# Tuning a minibinder against a Bacteriovoracales carrier domain

The target was a carrier domain-containing protein from Bacteriovoracales, possibly a single domain of it.

Target sequence: MASEKEVKDLISEITGIESEKISNDQEFKSDLQMDSIAIADLISSLEEDFEIVIEQEKAMEIKTVAQLLEHIS

Starting minibinder: NDKEKIKKKIKITVNKIIIFLMLINPAIGREVERYEEKVDDDEDLKELLRIIIAILRKVIKSKKVDEREKEHLKKLIEELKEQLEELENQ

Co-folded model of the target and the binder:
């Protein structure tokens, strides 16, 4: 299972933003400046690295770090 | 071993593309997912890649993606072409 730290480390890898500066309430697009391809990269990396299955229709609803964390528990 | 590594890379790339398509146009994303679910052998996988390449070319011409996203999609198309060529040379 992926931890909050592991998720933020992946976001950091994709965005260049320091993990420590990433808050759970931040929006991927507006706050973290991720486009749809970057968001898809994050989700696919979580599925590969942690063997997590996120239902693809649920992926459309994920707008914040907190929402992503809810789906990986 | 080499063939399995190629197929694993393809699966990762295809999954990323399906998620992307679901984010911008769920109807297209679901269509591609249905094609992926029907993949049984290498010929099916090759056909899936050809379908995805065609879809991505249409997406590039649409107003749904900006210039940064178009460049990312062009790189993905090139990656898919390389993967398809590798699979065809097996």
């Amino acid at each position: 299972m992926a931890s909050e730290k592991e998720v933020k480390d992946l976001i950091s890898e994709i965005t260049g933003i320091e993990s420590e500066k990433i808050s759970n309430d931040q929006e991927f697009k507006s706050d973290l400046q991720m486009d749809s391809i970057a968001i898809a990269d994050l989700i696919s990396s979580l599925e590969e690295d942690f063997e997590i299955v996120i239902e693809q229709e649920k992926a459309m609803e994920i707008k914040t770090v907190a929402q992503l964390l809810e789906h990986i528990s | 071993n080499d063939k399995e590594k190629i197929k694993k890379k393809i699966k990762i790339t295809v999954n990323k593309i399906i998620i992307f398509l679901m984010l911008i146009n769920p109807a297209i994303g679901r269509e591609v997912e249905r094609y992926e679910e029907k993949v049984d052998d290498d010929e099916d996988l090759k056909e899936l890649l050809r379908i995805i390449i065609a879809i991505l070319r249409k997406v590039i011409k649409s107003k749904k993606v900006d210039e940064r996203e178009k460049e990312h999609l062009k790189k993905l198309i090139e990656e898919l072409k390389e993967q398809l060529e590798e699979l065809e040379n097996q």

Every structure and binding outcome here was a prediction, with no experimental measurement behind it.

## H72F

The swap H72F, in the binder's helix 4, was predicted to strengthen binding greatly. Both rings packed against the target's I37, but phenylalanine, being wholly nonpolar, probably made the better cover for that aliphatic side chain. Elsewhere, the binder's K16 gained a salt bridge to target D41, and its E69 no longer sat close to the like charge of target D35. This mutant became the baseline, the design on which further swaps were made.

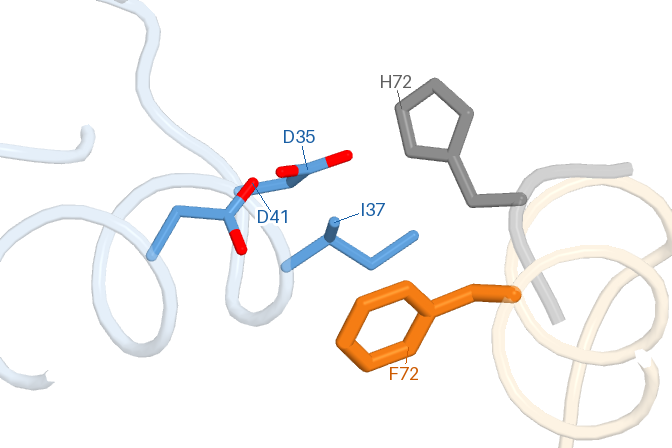
H72F near target D35, I37 and D41, with the old side chain in gray, the new one in orange and target residues in blue. In every panel, a dashed line is a polar contact in that particular model; the discussion ignores those that don't recur across predictions.

## N15R and I19L

Computed binding went up with N15R and I19L, both in helix 1. Asparagine had hydrogen-bonded to target E47 and Q56. Arginine formed a salt bridge with E47, packed against V53 and held Q56 through a backbone hydrogen bond. Leucine kept isoleucine's contacts with target I43 and A59 while giving up A40 and Q56. The new charge pair was a plausible source of the gain, though neither swap was tested alone. Both were carried forward.

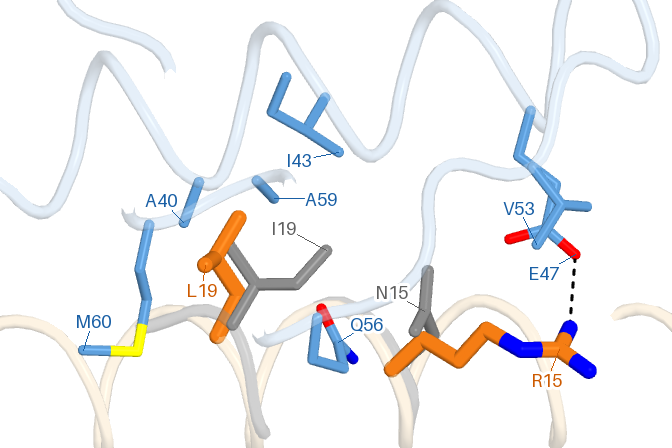
N15R and I19L among target A40, I43, E47, V53, Q56, A59 and M60.

## M22Y

The helix 1 mutant M22Y scored below the baseline. Methionine had lain against target Q56 and M60, whereas tyrosine touched only M60, and the salt bridge from binder R30 to target E57 disappeared. A rigid ring may have fitted this spot less easily than a flexible chain. Methionine stayed.

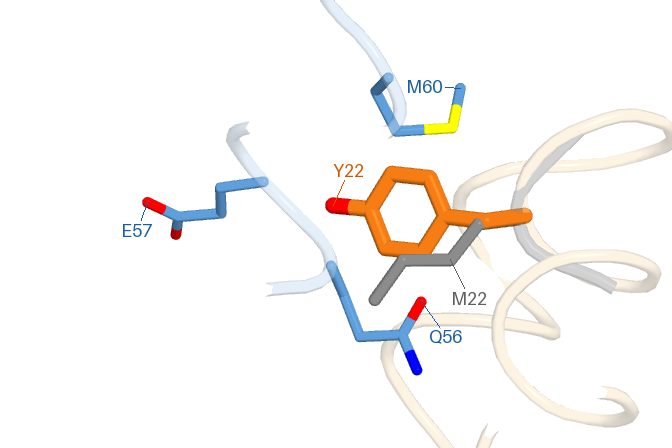
M22Y beside target Q56, E57 and M60.

## L23V and R68H

Combining L23V in helix 1 with R68H in helix 4 was expected to give a much weaker binder. Leucine had packed against target S36 and I39, while arginine had paired with D35 and leaned on I37. The mutant could not be placed on the target with confidence, so its contacts could not be read. Valine's shorter reach or histidine's lack of a dependable positive charge could have been responsible. Neither was kept.

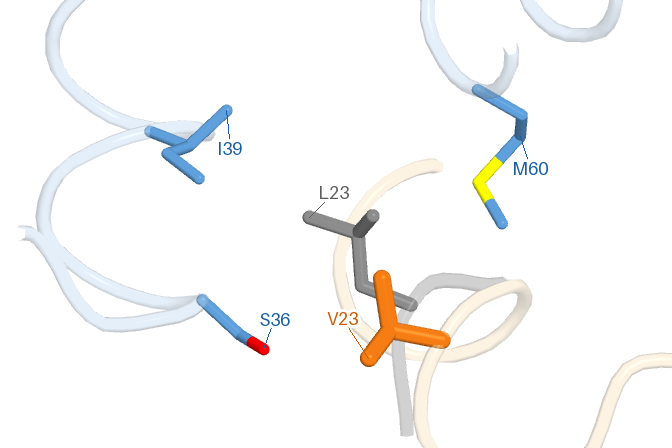
L23V with target S36, I39 and M60.

## K8R and E37K

K8R in helix 1 and E37K in helix 2 were together predicted to strengthen binding. Position 8 traded a salt bridge with target E51 for a hydrogen bond to the backbone of E48, and binder P26 regained a contact with target M60. Position 37 made no lasting contact with either side chain, although turning an acid into a base might have helped at a distance against so acidic a target. The credit could not be divided, and both swaps entered the baseline.

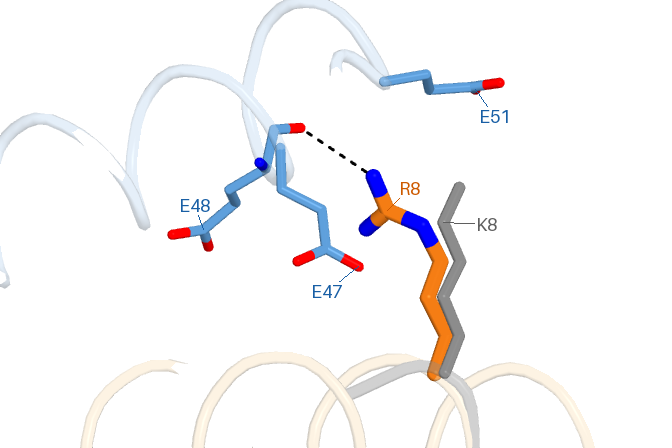
K8R near target E47, E48 and E51.

## I18T and E33P

With I18T in helix 1 and E33P in helix 2, computed binding went down. Threonine still packed against target Q56, as isoleucine had. Proline removed a charge lying close to target E55 and E57, but only grazed Q56, which glutamate had packed against. Binder R15 also lost its backbone hydrogen bond to Q56, and K16 its salt bridge to target D41. Less nonpolar surface, or proline's disruption of a helix, may have outweighed the relief from repulsion. The pair was dropped.

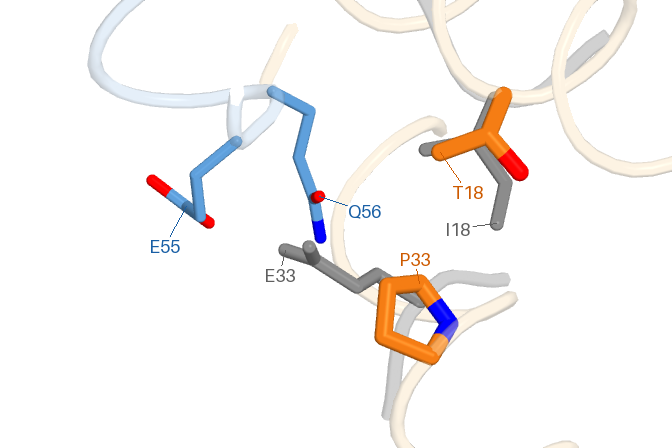
I18T and E33P next to target E55 and Q56.

## K9R and K16R

The double mutant K9R and K16R, both in helix 1, was expected to be a weaker binder. The lysines had formed salt bridges with target E48 and D41, respectively. R9 found no stable partner, and R16 kept the packing on target A40 and S44 without the bridge. Charge was conserved, so the side chains' length and shape probably mattered. Both lysines remained.

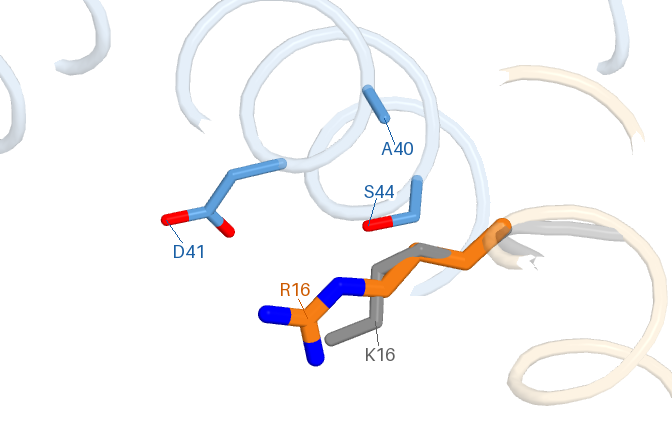
K16R facing target A40, D41 and S44.

## L19Y and R68M

Computed binding fell steeply for L19Y with R68M. Tyrosine added target A40 and Q56 to leucine's contacts with I43 and A59. It also hydrogen-bonded to the backbone of I54, while binder R15 lost its own bond to that backbone. Methionine could not pair with target D35 and scarcely reached I37. Crowding in helix 1, the missing charge in helix 4, or both could have explained the fall. The baseline was unchanged.

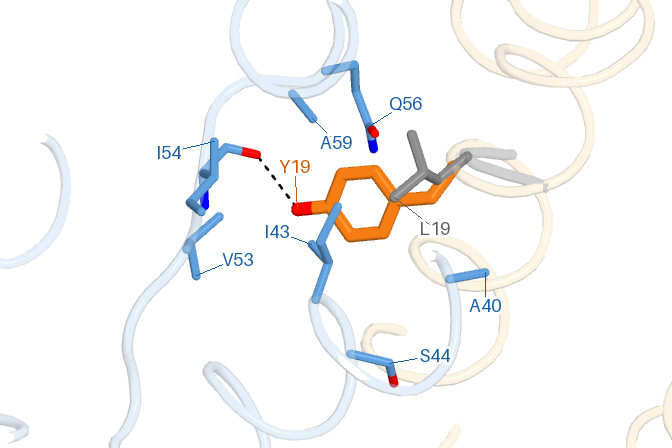
L19Y among target A40, I43, S44, V53, I54, Q56 and A59.

## L19I and L23F

Restoring isoleucine through L19I, together with L23F, was predicted to weaken binding. I19 again touched target A40 and Q56 as well as I43 and A59, and F23 met the same S36, I39 and M60 as leucine had. However, binder R15 lost its backbone hydrogen bonds with target I54 and Q56, and P26 came away from M60. The altered shapes may have changed how helix 1 seated, so both leucines were retained.

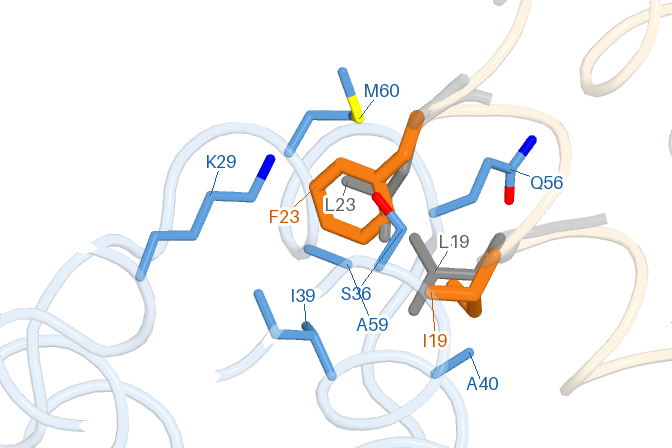
L19I and L23F with target K29, S36, I39, A40, Q56, A59 and M60.

## F20I

On its own, F20I in helix 1 scored far below the baseline. Phenylalanine had covered target S36 and I37, whereas isoleucine left both and touched A40 instead. Being hydrophobic was apparently not enough, and the ring's reach toward I37 seemed to matter. The swap was discarded.

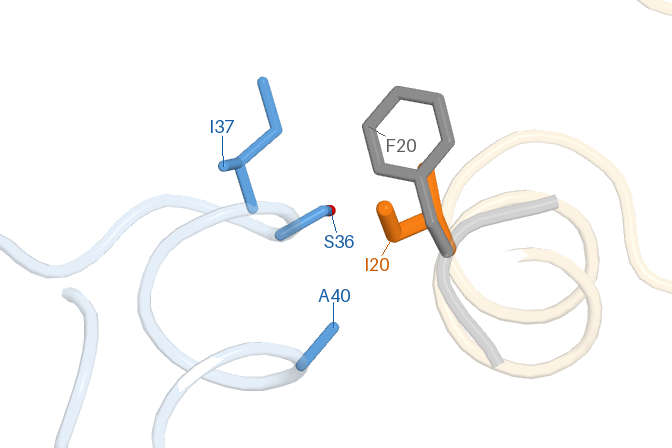
F20I near target S36, I37 and A40.

## M22Y with R8 and K37 in place

Repeated on the updated baseline, M22Y was predicted to weaken binding substantially. This time tyrosine kept methionine's contacts with target Q56 and M60, but the bridge from binder R30 to target E57 broke again. Binder P26 also left M60, and R15 lost its bond to the backbone of target I54. Both results suggested that the ring disturbed neighbouring interactions, and methionine was kept.

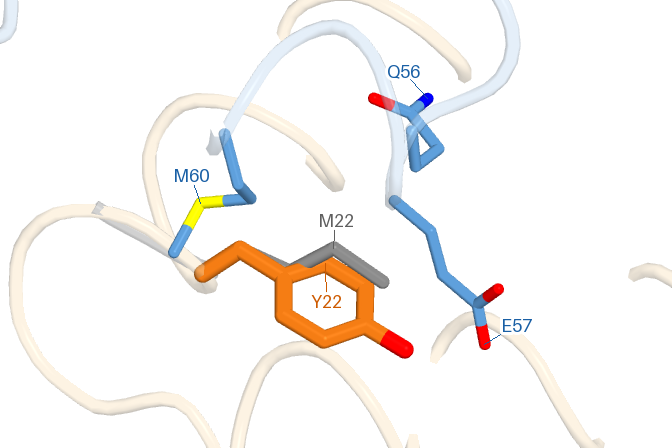
M22Y alongside target Q56, E57 and M60.

## K16A

Trimming a helix 1 lysine with K16A sent computed binding sharply down. Alanine could not form the salt bridge to target D41 and only brushed A40 and S44, where lysine had packed. Binder R15 lost its bond to target I54 too. Lysine probably contributed through both its charged tip and its aliphatic stem, consistent with the earlier arginine mutant, which lost the bridge but kept the packing. K16 stayed.

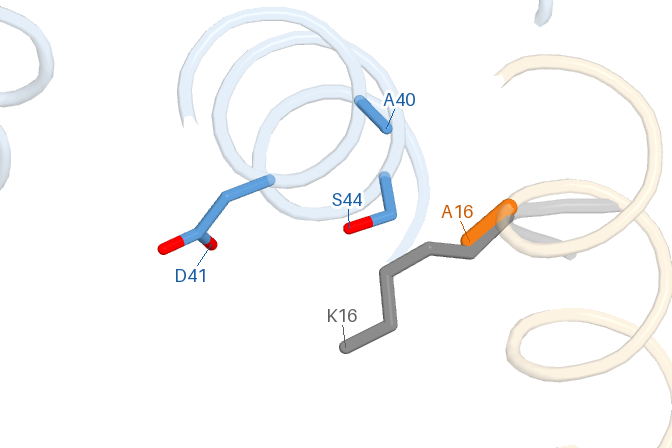
K16A opposite target A40, D41 and S44.

## L19N and F72K

The mutant carrying L19N and F72K was expected to be a far weaker binder. Asparagine touched target A40 and I43 and hydrogen-bonded to S44 and E47, but lost A59. Lysine still lay against I37 and added a salt bridge to D35. The binder shifted on the target, its R8 and R15 lost their backbone hydrogen bonds to E48 and I54, and its E69 moved close to target D35. The new polar bonds probably did not repay the loss of nonpolar side chains. Neither swap was adopted.

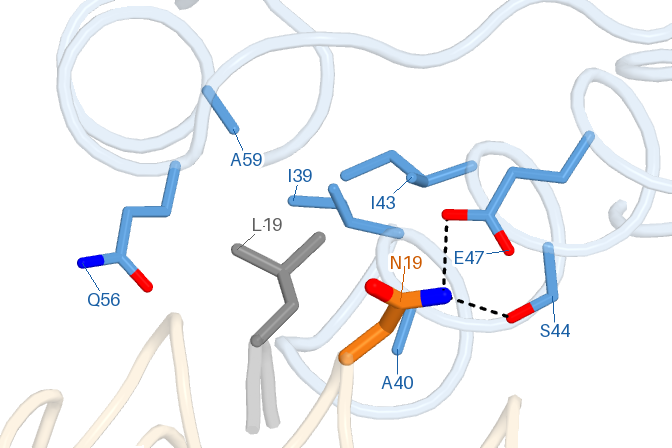
L19N surrounded by target I39, A40, I43, S44, E47, Q56 and A59.

## Q83L

Q83L, in helix 4, left computed binding about where it was. Neither glutamine nor leucine made a persistent contact with the target, so the added hydrophobic surface presumably had nothing to pack against there. The baseline kept glutamine.

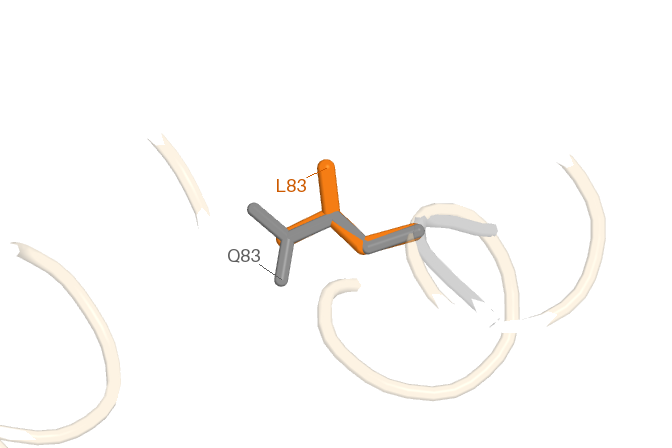
Q83L, with no target residue close enough to draw.

## R8N and L23V

Pairing R8N with L23V, both in helix 1, was predicted to weaken binding severely. Arginine had bonded to the backbone of target E48, and leucine had packed against S36, I39 and M60. The mutant had no reliable binding position to inspect. L23V was common to both mutants that ended this way, which made the short, branched valine a likely culprit, although it was never tested alone. Both swaps were dropped.

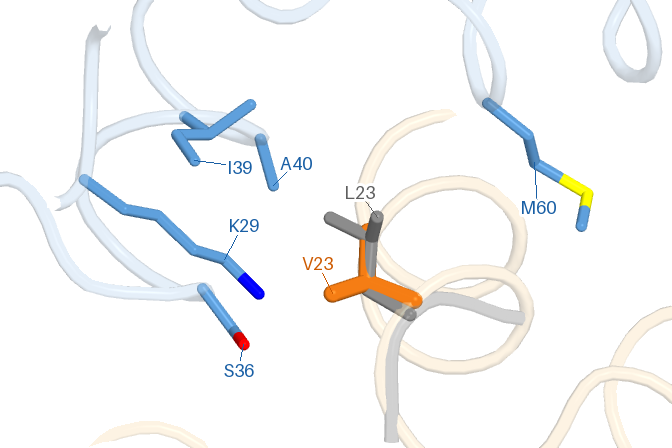
L23V near target K29, S36, I39, A40 and M60.

## D66S

The loop mutant D66S scored about level with the baseline. Neither aspartate nor serine held a contact with the target, and removing this negative charge brought no clear predicted benefit. Aspartate was retained.

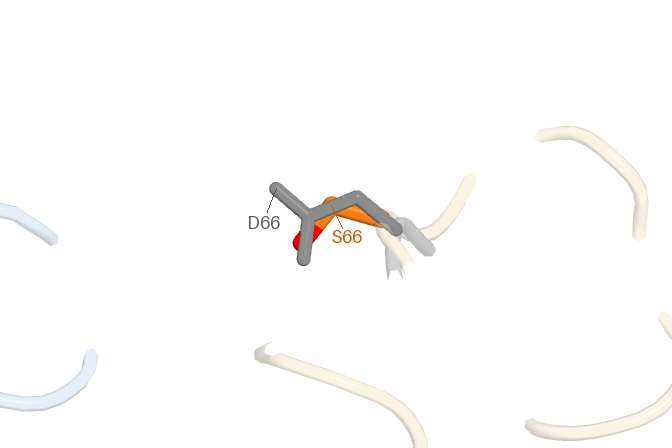
D66S, with no target residue near enough to be shown.

## The resulting design

The best design carried K8R, N15R, I19L, E37K and H72F. It had a confidently modelled interface and was expected to be a much stronger binder than the starting sequence.

Final sequence: NDKEKIKRKIKITVRKIILFLMLINPAIGREVERYEKKVDDDEDLKELLRIIIAILRKVIKSKKVDEREKEFLKKLIEELKEQLEELENQ

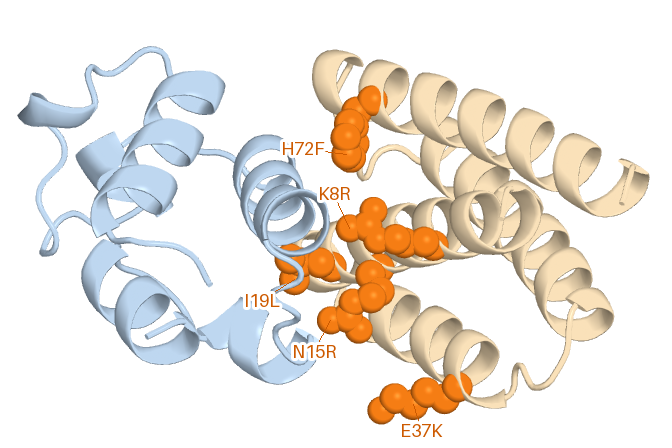
The whole final complex, with the target in pale blue, the binder in pale orange and the side chains that differ from the start as orange spheres.

## What this target wanted from a binder

The predictions favored a nonpolar centre, supplied mainly by the binder's helix 1. Its L19 sat on target I43 and A59, L23 on S36, I39 and M60, and flexible M22 on Q56 and M60. Phenylalanines at binder positions 20 and 72 covered target I37, and single swaps supported each ring.

Around that centre, they favored basic side chains that reached the target's acids: binder K9 to E48, R15 to E47, K16 to D41, R30 to E57 and R68 to D35. Of these, only K16 was tested by itself.

The clearest things to avoid were isoleucine at binder position 20, tyrosine at 22 and alanine at 16. Evidence from paired swaps also argued against valine at 23, bulky or polar residues at 19, lysine at 72, arginine in place of K9 and K16, and giving up R68. The swaps at 66 and 83, away from the interface, made little computed difference.